A phenylalanine on an exposed β-strand lay at the center of the binding site on the target, a cold-shock domain (CSD)-containing protein from Ligilactobacillus agilis. Other aromatic rings flanked it, and lysine-bearing loops formed the rim. A nanobody against this surface was edited in successive rounds, each edit being made on the best design so far, called the baseline. All structures and outcomes described here came from computed predictions, not from measurements.

Target sequence: MLTGVIDTFETEKGYGFIKPDDSRDKVFMYYTALKQGDFKTLSPGQKVKFLIMEGKKGPQAVMVELID

Starting nanobody: QVKLEESGGGLVQAGGSLRLSCAASGSTSLIIVMGWFRQAPGKEREFVADILADDGSTYYADSVKGRFTIYRDNYKNTVYLQMNSLKPEDTAVYYCNALLYPNYEEYWGQGTQVTVSS

This is the structural model for those sequences.
């Protein structure tokens, strides 16, 4: 799994972005990608592990879990 | 780039229903999420609902949950907002919005007026 931090997460809209630790561009995350916990508690700087789903529409973060 | 065209607004009595449509054209394969925002006179624009293009997952503002339903037409790059049990406080201009790859740019429609009379 990849690691990174929550870049932004707008709980009112139900989506945000993860900044991967490997310096690639930020990745879109919809709230349904969070495996456990309440997406309403997500905030910038929280550490996560995740996978990137790649497809015709572009990359999305999936299987997102808070770490630490 | 995409162009978003809203339709379906109008005047309706409290308790009534309307269906808004947002037709997307242009680079529609790049759309990540489409949704609706609204703005009442003298208030800030607020989120209503969105739908993820990839799998059709949805998210709703608490104020509309259970009354509004967002869905899409698989054939037309069109997103709908079914609004039931309308209240006067739902009166606003409703804007369609889309977020696109690769730069995460947002695009907005021109808006459609919804007026709910008591």
């Amino acid at each position: 799994m990849l690691t990174g931090v929550i870049d932004t997460f707008e709980t009112e809209k139900g989506y945000g972005f993860i900044k991967p630790d490997d310096s690639r561009d930020k990745v879109f995350m919809y709230y349904t990608a969070l495996k456990q916990g309440d997406f309403k508690t997500l905030s910038p700087g929280q550490k996560v592990k995740f996978l990137i789903m790649e497809g015709k529409k572009g990359p999305q973060a999936v299987m997102v879990e808070l770490i630490d | 780039q995409v162009k978003l065209e809203e339709s379906g607004g109008g005047l309706v009595q409290a308790g009534g229903s309307l269906r808004l449509s947002c037709a997307a054209s242009g680079s529609t394969s790049l759309i990540i999420v489409m949704g609706w925002f609204r703005q009442a006179p003298g208030k800030e624009r607020e989120f209503v609902a969105d739908i993820l293009a990839d799998d059709g997952s949805t998210y709703y503002a608490d104020s509309v949950k259970g009354r509004f339903t967002i869905y899409r037409d698989n054939y037309k790059n069109t997103v709908y907002l079914q609004m039931n049990s309308l209240k006067p406080e739902d009166t606003a201009v409703y804007y369609c919005n889309a977020l696109l790859y690769p730069n995460y740019e947002e695009y907005w429609g021109q808006g459609t007026q919804v007026t709910v009379s008591s």

Residues were numbered sequentially along each chain, without an antibody numbering scheme. In the starting model, all three of the nanobody's complementarity-determining regions (CDRs) converged on that phenylalanine, target Phe28, while framework residues met the target loop carrying Glu12 and Lys13.

## Round 1: p.Ile32His

The edit p.Ile32His yielded a binder predicted to grip the target far less firmly than the baseline. In CDR1, Ile32 had rested against target Phe28, whereas the histidine variant could not be placed with confidence. A polar imidazole was probably a poor substitute for branched hydrocarbon against this ring.

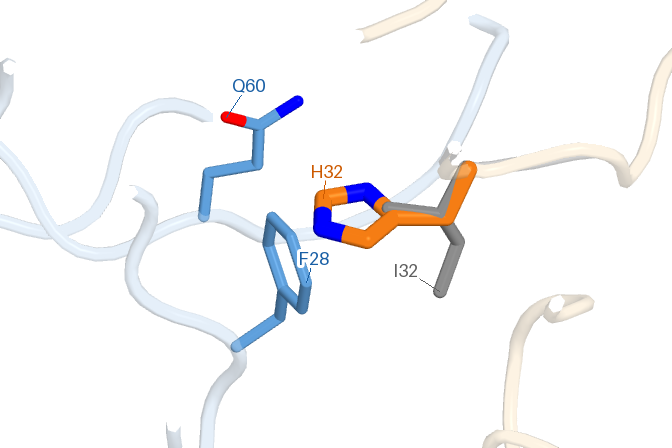
Close-up of p.Ile32His laid onto the baseline pose, with the old side chain in gray, the new one in orange, and target Phe28 and Gln60 in blue. In every panel, a dashed line is a polar contact in that particular model; some don't hold up in repeat predictions, and the text doesn't count them.

## Round 2: p.Leu99Gln

Against the baseline, p.Leu99Gln was predicted to be much weaker. Leu99 of CDR3 had lain against target Tyr15 and Phe28, and no reliable complex emerged with glutamine. The two side chains are similar in size, so the likelier problem was the cost of drawing an amide out of water onto an aromatic surface.

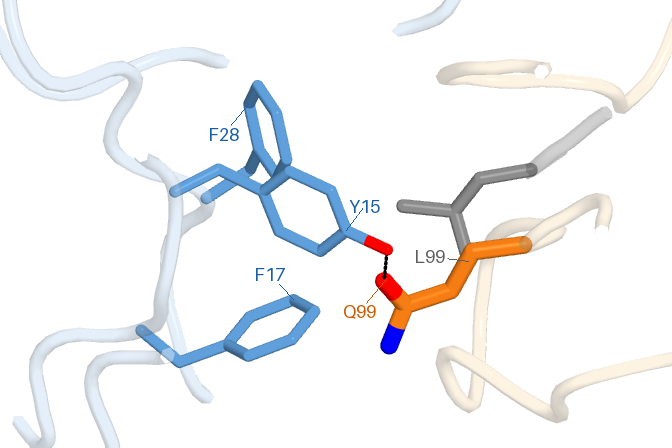
The p.Leu99Gln edit beside target Tyr15, Phe17 and Phe28.

## Round 3: p.Leu52Glu

According to the structural model, p.Leu52Glu sharply decreased binding. Leu52 of CDR2 had spanned target Phe28 and Tyr30, but the glutamate variant had no well-defined position on the target. Those rings presumably offered a carboxylate little compensation for its lost hydration.

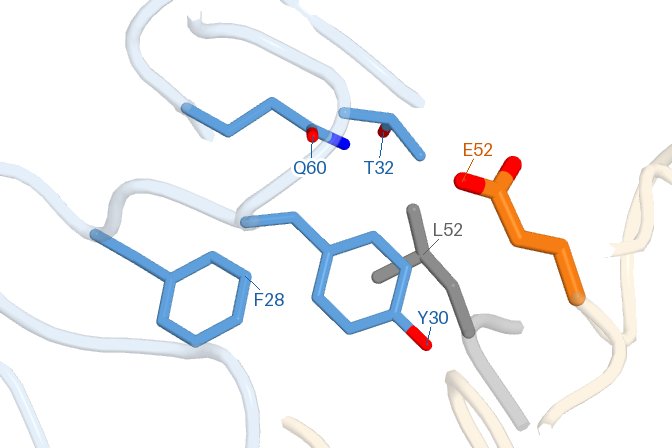
The p.Leu52Glu edit with target Phe28, Tyr30, Thr32 and Gln60.

## Round 4: p.Leu52Phe

Introducing p.Leu52Phe greatly lowered predicted binding. The leucine's fit against target Phe28 and Tyr30 again gave way to an uncertain complex. Since phenylalanine is also nonpolar, hydrophobicity alone seemed insufficient here, and the size and branching of leucine probably mattered too.

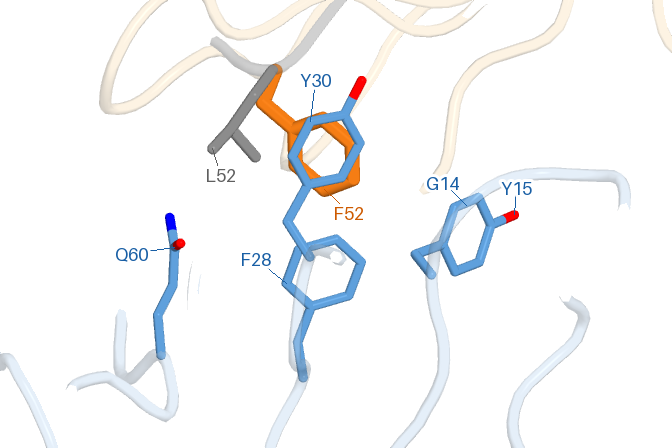
The p.Leu52Phe variant laid onto the baseline pose, with target Gly14, Tyr15, Phe28, Tyr30 and Gln60.

## Round 5: p.Leu99Phe

The edit p.Leu99Phe severely weakened computed binding. In principle a ring could have stacked on target Tyr15 or Phe28, the leucine's partners, but no convincing arrangement was found. Stacking requires room and a suitable angle, which this position may not have offered.

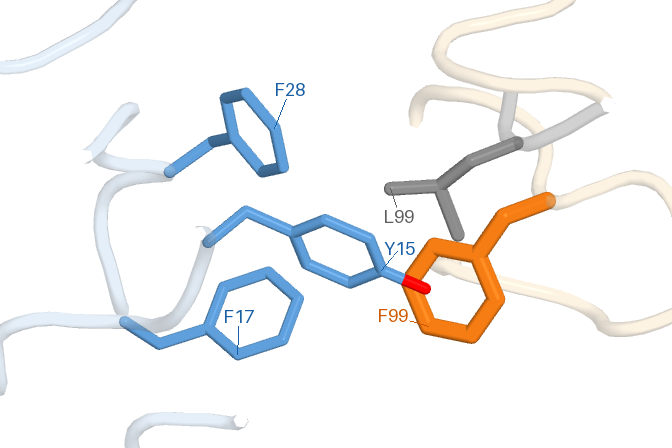
The p.Leu99Phe edit beside target Tyr15, Phe17 and Phe28.

## Round 6: p.Tyr59Gly

With p.Tyr59Gly, the binder was expected to hold the target much less firmly than the baseline. Tyr59 of CDR2 had touched target Glu12, Lys13, Gly14, Tyr31 and Phe39 and hydrogen-bonded to the backbone of Thr11. Glycine kept only the bond from its own main chain to target Tyr30. A salt bridge appeared between binder Asp62 and target Lys40, but evidently could not repay the loss of so much packing.

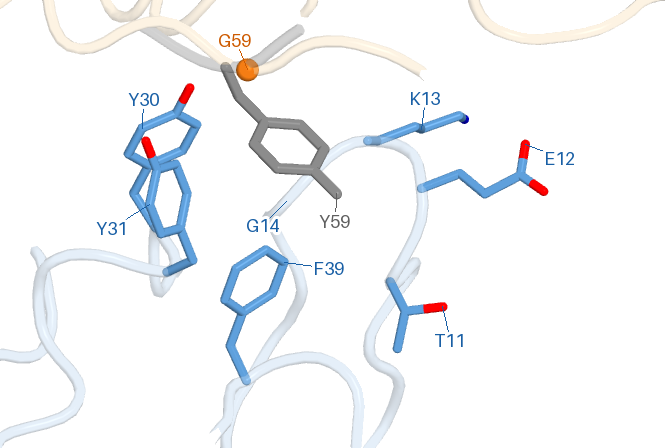
The p.Tyr59Gly edit among target Thr11, Glu12, Lys13, Gly14, Tyr30, Tyr31 and Phe39.

## Round 7: p.Ile32Tyr

Relative to the baseline, p.Ile32Tyr gave far weaker modelled binding. The isoleucine had touched target Phe28, while the tyrosine variant's placement was too uncertain to interpret. Together with the histidine result, this suggested that a compact aliphatic group suited the position better than a flat ring. The starting design remained the baseline.

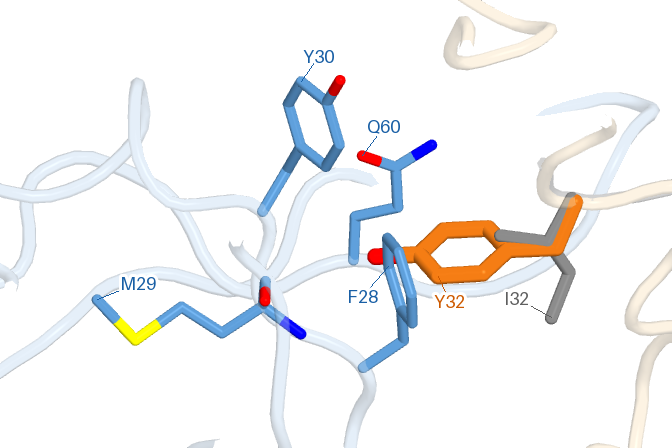
The p.Ile32Tyr variant laid onto the baseline pose, with target Phe28, Met29, Tyr30 and Gln60.

## Round 8: p.Tyr101Trp

In the structural model, p.Tyr101Trp increased binding, and the variant became the baseline. Tyr101 of CDR3 had lain along target Lys57, Gly58 and Pro59, with a hydrogen bond to the proline's backbone. Tryptophan kept the packing and gave up the bond. Glycine leaves a loop's main chain exposed, and the broader indole plausibly covered this surface well enough to outweigh the loss.

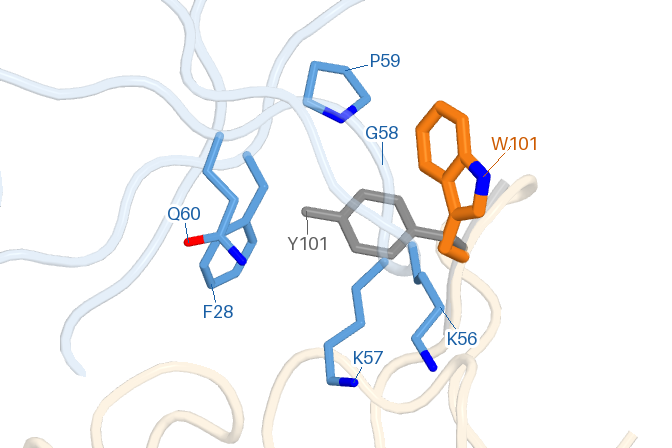
The p.Tyr101Trp edit with target Phe28, Lys56, Lys57, Gly58, Pro59 and Gln60.

## Round 9: p.Ile31Leu

Introducing p.Ile31Leu was predicted to lower binding far below the new baseline. Both isomers only grazed target Lys57, so direct contact did not explain the result. The variant did lose a hydrogen bond from the main chain of binder Ser29 to that lysine, hinting that the altered branching had disturbed the shape of CDR1.

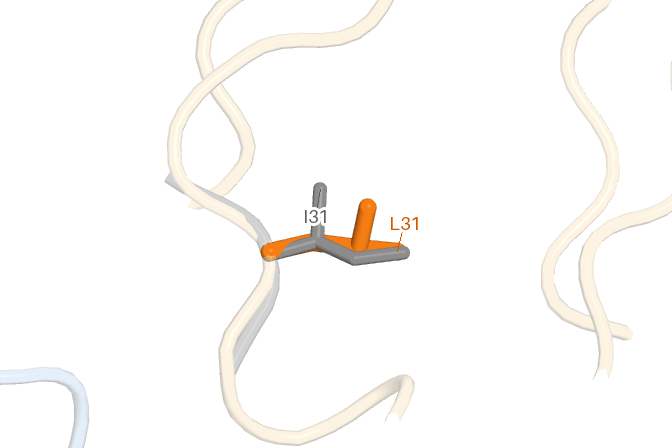
The p.Ile31Leu edit, with no target residue near enough to be drawn.

## Round 10: p.Leu99Trp

The edit p.Leu99Trp greatly weakened predicted binding. Where leucine had fitted against target Tyr15 and Phe28, tryptophan left no trustworthy pose. A polar replacement and two larger aromatic ones had now fared poorly, consistent with a snug, nonpolar space.

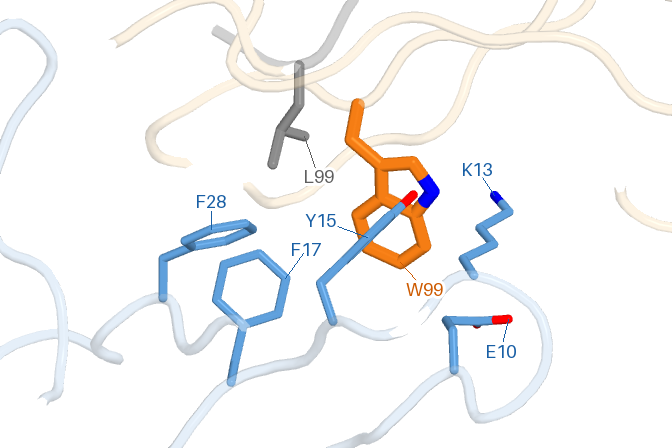
The p.Leu99Trp edit with target Glu10, Lys13, Tyr15, Phe17 and Phe28.

## Round 11: p.Asp54Ser

The edit p.Asp54Ser yielded a binder predicted to grip more firmly, and it joined Trp101 in the baseline. At this CDR2 position, aspartate and serine both hydrogen-bonded to target Gln60, so the contacts alone did not account for the gain. A small, neutral hydroxyl may have made the bond at a lower cost in desolvation than a carboxylate.

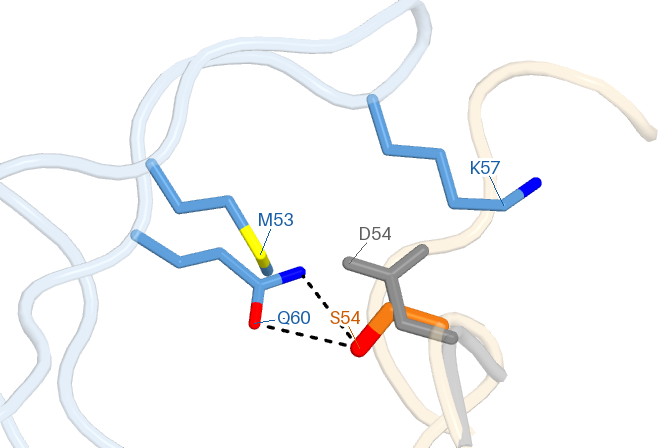
The p.Asp54Ser edit beside target Met53, Lys57 and Gln60.

## Round 12: p.Thr58Asp

Set against the baseline, p.Thr58Asp was about equivalent in computed binding and was not carried forward. Thr58 of CDR2 had hydrogen-bonded to target Tyr31 through its own main chain, and aspartate did likewise. The exchange was probably tolerated because a similarly small side chain left that backbone in place.

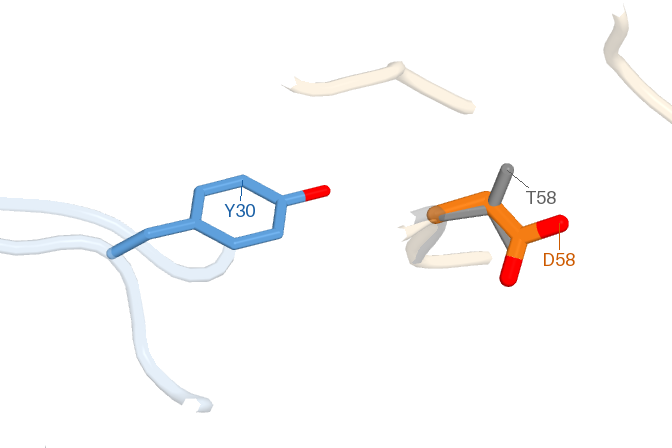
The p.Thr58Asp edit near target Tyr30.

## Round 13: p.Val33Tyr

According to the model, p.Val33Tyr caused a large decrease in binding. Val33 of CDR1 had nestled against target Tyr15 and Phe28, the same rings that met binder Leu99. The tyrosine variant could not be positioned reliably, most likely because its much longer side chain crowded the center of the interface.

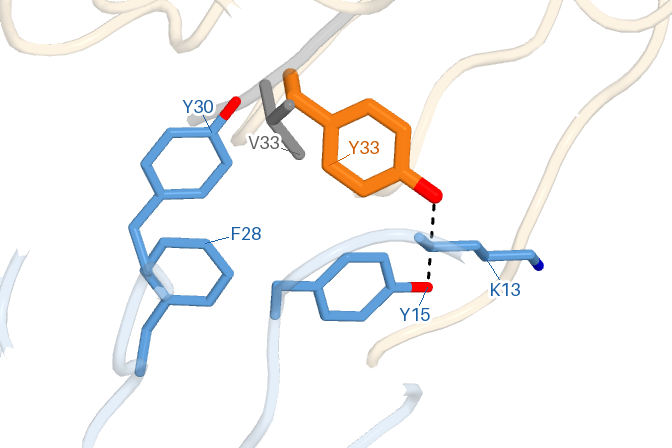
The p.Val33Tyr edit with target Lys13, Tyr15, Phe28 and Tyr30.

## Round 14: p.Trp101Gln

Introducing p.Trp101Gln lowered predicted binding, so tryptophan stayed. The indole had covered target Lys57, Gly58 and Pro59. Glutamine hydrogen-bonded to the backbones of Lys57 and Pro59 but packed only against Gly58. As in the comparison with tyrosine, broad coverage of this loop appeared to be worth more than polar bonds to it.

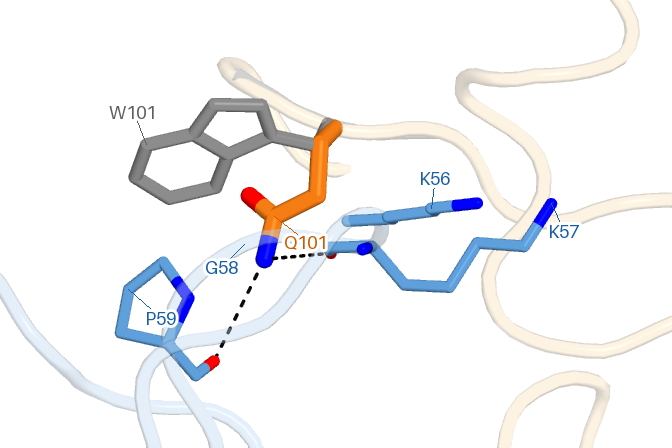
The p.Trp101Gln edit beside target Lys56, Lys57, Gly58 and Pro59.

## Round 15: p.Thr58Trp

The edit p.Thr58Trp sharply weakened modelled binding. The main-chain hydrogen bond to target Tyr31 disappeared, and tryptophan merely brushed Tyr30 and Tyr31. Farther away, binder Tyr104 lost its packing against target Lys26 and its bond to the backbone of Phe28. Unlike aspartate, the bulky ring may have shifted the seating of the whole nanobody.

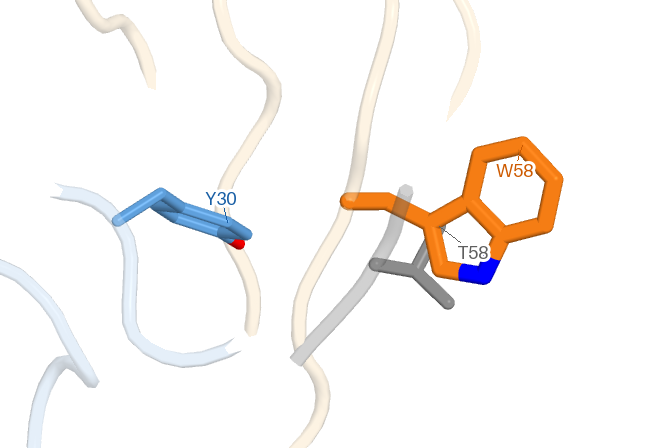
The p.Thr58Trp edit near target Tyr30.

## Round 16: p.Tyr104Thr

The binder carrying p.Tyr104Thr was predicted to grip far less firmly than the baseline. Tyr104 of CDR3 had pressed against target Phe17, Lys26 and Phe28 and hydrogen-bonded to the backbones of Lys26 and Phe28. Threonine retained only the Phe17 contact, presumably being too short to deliver its hydroxyl to the same place. New packing of binder Trp101 on target Phe17 and a hydrogen bond from binder Glu106 to target Tyr15 did not compensate.

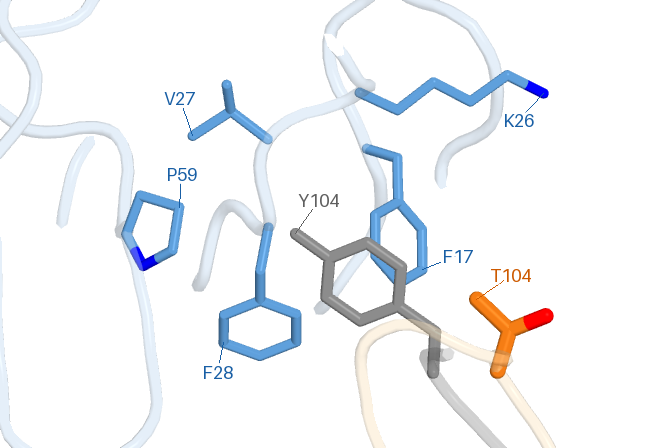
The p.Tyr104Thr edit with target Phe17, Lys26, Val27, Phe28 and Pro59.

## Round 17: p.Ser54Gly

Compared with the baseline, p.Ser54Gly was much weaker in the prediction. It removed the side chain at the position that had bonded to target Gln60, and no dependable complex remained. The earlier gain from serine was therefore unlikely to reflect smallness alone. The polar contact may have been needed, or glycine may have made CDR2 too flexible.

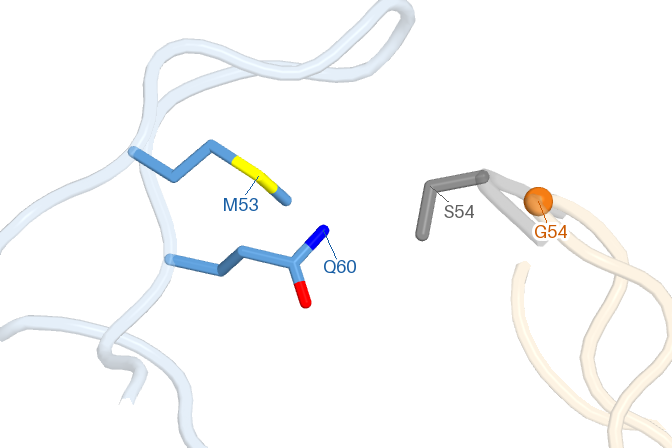
The p.Ser54Gly edit beside target Met53 and Gln60.

## Round 18: p.Tyr59Lys

The edit p.Tyr59Lys had essentially no effect on predicted binding, and tyrosine was retained. Lysine preserved the packing against target Gly14, Tyr31 and Phe39 and the main-chain bond to Tyr30. It no longer packed against target Glu12 and Lys13, and it bonded to the backbone of Glu12 in place of Thr11. Target Phe28 also lost its contact with binder Val33 and its backbone bond with binder Tyr104. A long hydrocarbon stem with a polar tip apparently reproduced enough of tyrosine's role, as glycine had not.

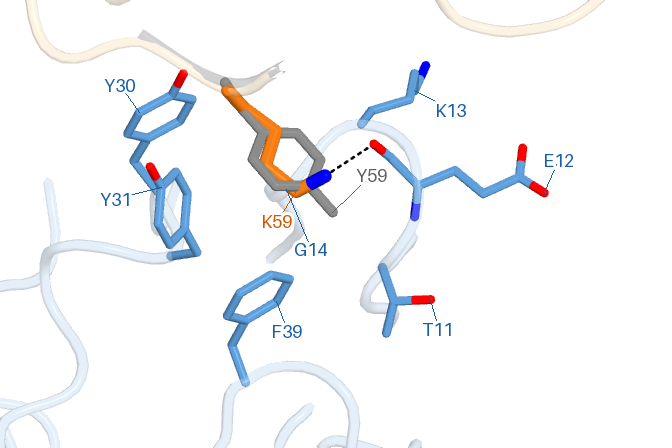
The p.Tyr59Lys edit among target Thr11, Glu12, Lys13, Gly14, Tyr30, Tyr31 and Phe39.

## The resulting design

The best design combined p.Asp54Ser and p.Tyr101Trp. It was predicted to bind far better than the starting nanobody, and its interface was modelled with confidence.

Final nanobody: QVKLEESGGGLVQAGGSLRLSCAASGSTSLIIVMGWFRQAPGKEREFVADILASDGSTYYADSVKGRFTIYRDNYKNTVYLQMNSLKPEDTAVYYCNALLWPNYEEYWGQGTQVTVSS

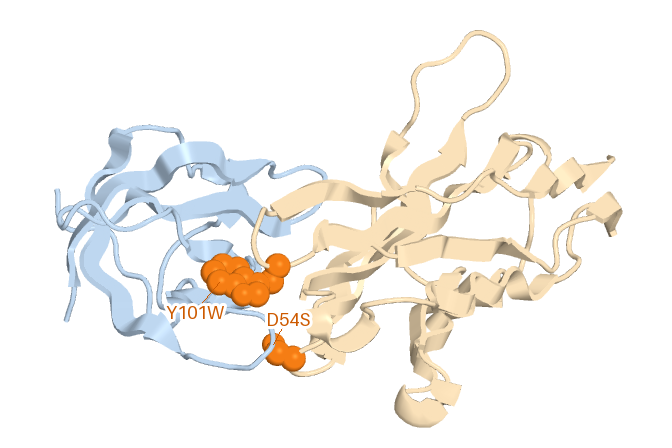
The whole final complex, with the target in pale blue, the binder in pale orange, and the side chains from p.Asp54Ser and p.Tyr101Trp as orange spheres.

## What the target asked of a binder

The predictions favored compact aliphatic side chains at the center, where binder Ile32, Val33, Leu52 and Leu99 met the surface formed by target Tyr15, Phe28 and Tyr30. Large side chains were favored around that core: tryptophan at binder position 101 over the target's Lys57 to Pro59 loop, tyrosine at 104 reaching the target backbone, and a long, polar-tipped tyrosine or lysine at 59.

Among the polar contacts, the models preferred serine at binder position 54, facing target Gln60, and a small residue at 58 that preserved the main-chain bond to target Tyr31. Binder Asp50 also hydrogen-bonded to target Tyr30, and binder Glu106 formed a salt bridge with target Lys13, although neither position was tested.

The predictions argued against adding rings or polar groups to the aliphatic core, placing bulk at 58, using glycine at 54 or 59, trading the rings at 101 and 104 for smaller polar groups, and even exchanging binder Ile31 for leucine. Overall, they favored a binder that met the target's aromatic center with closely fitted hydrocarbon and kept its own large rings for the rim.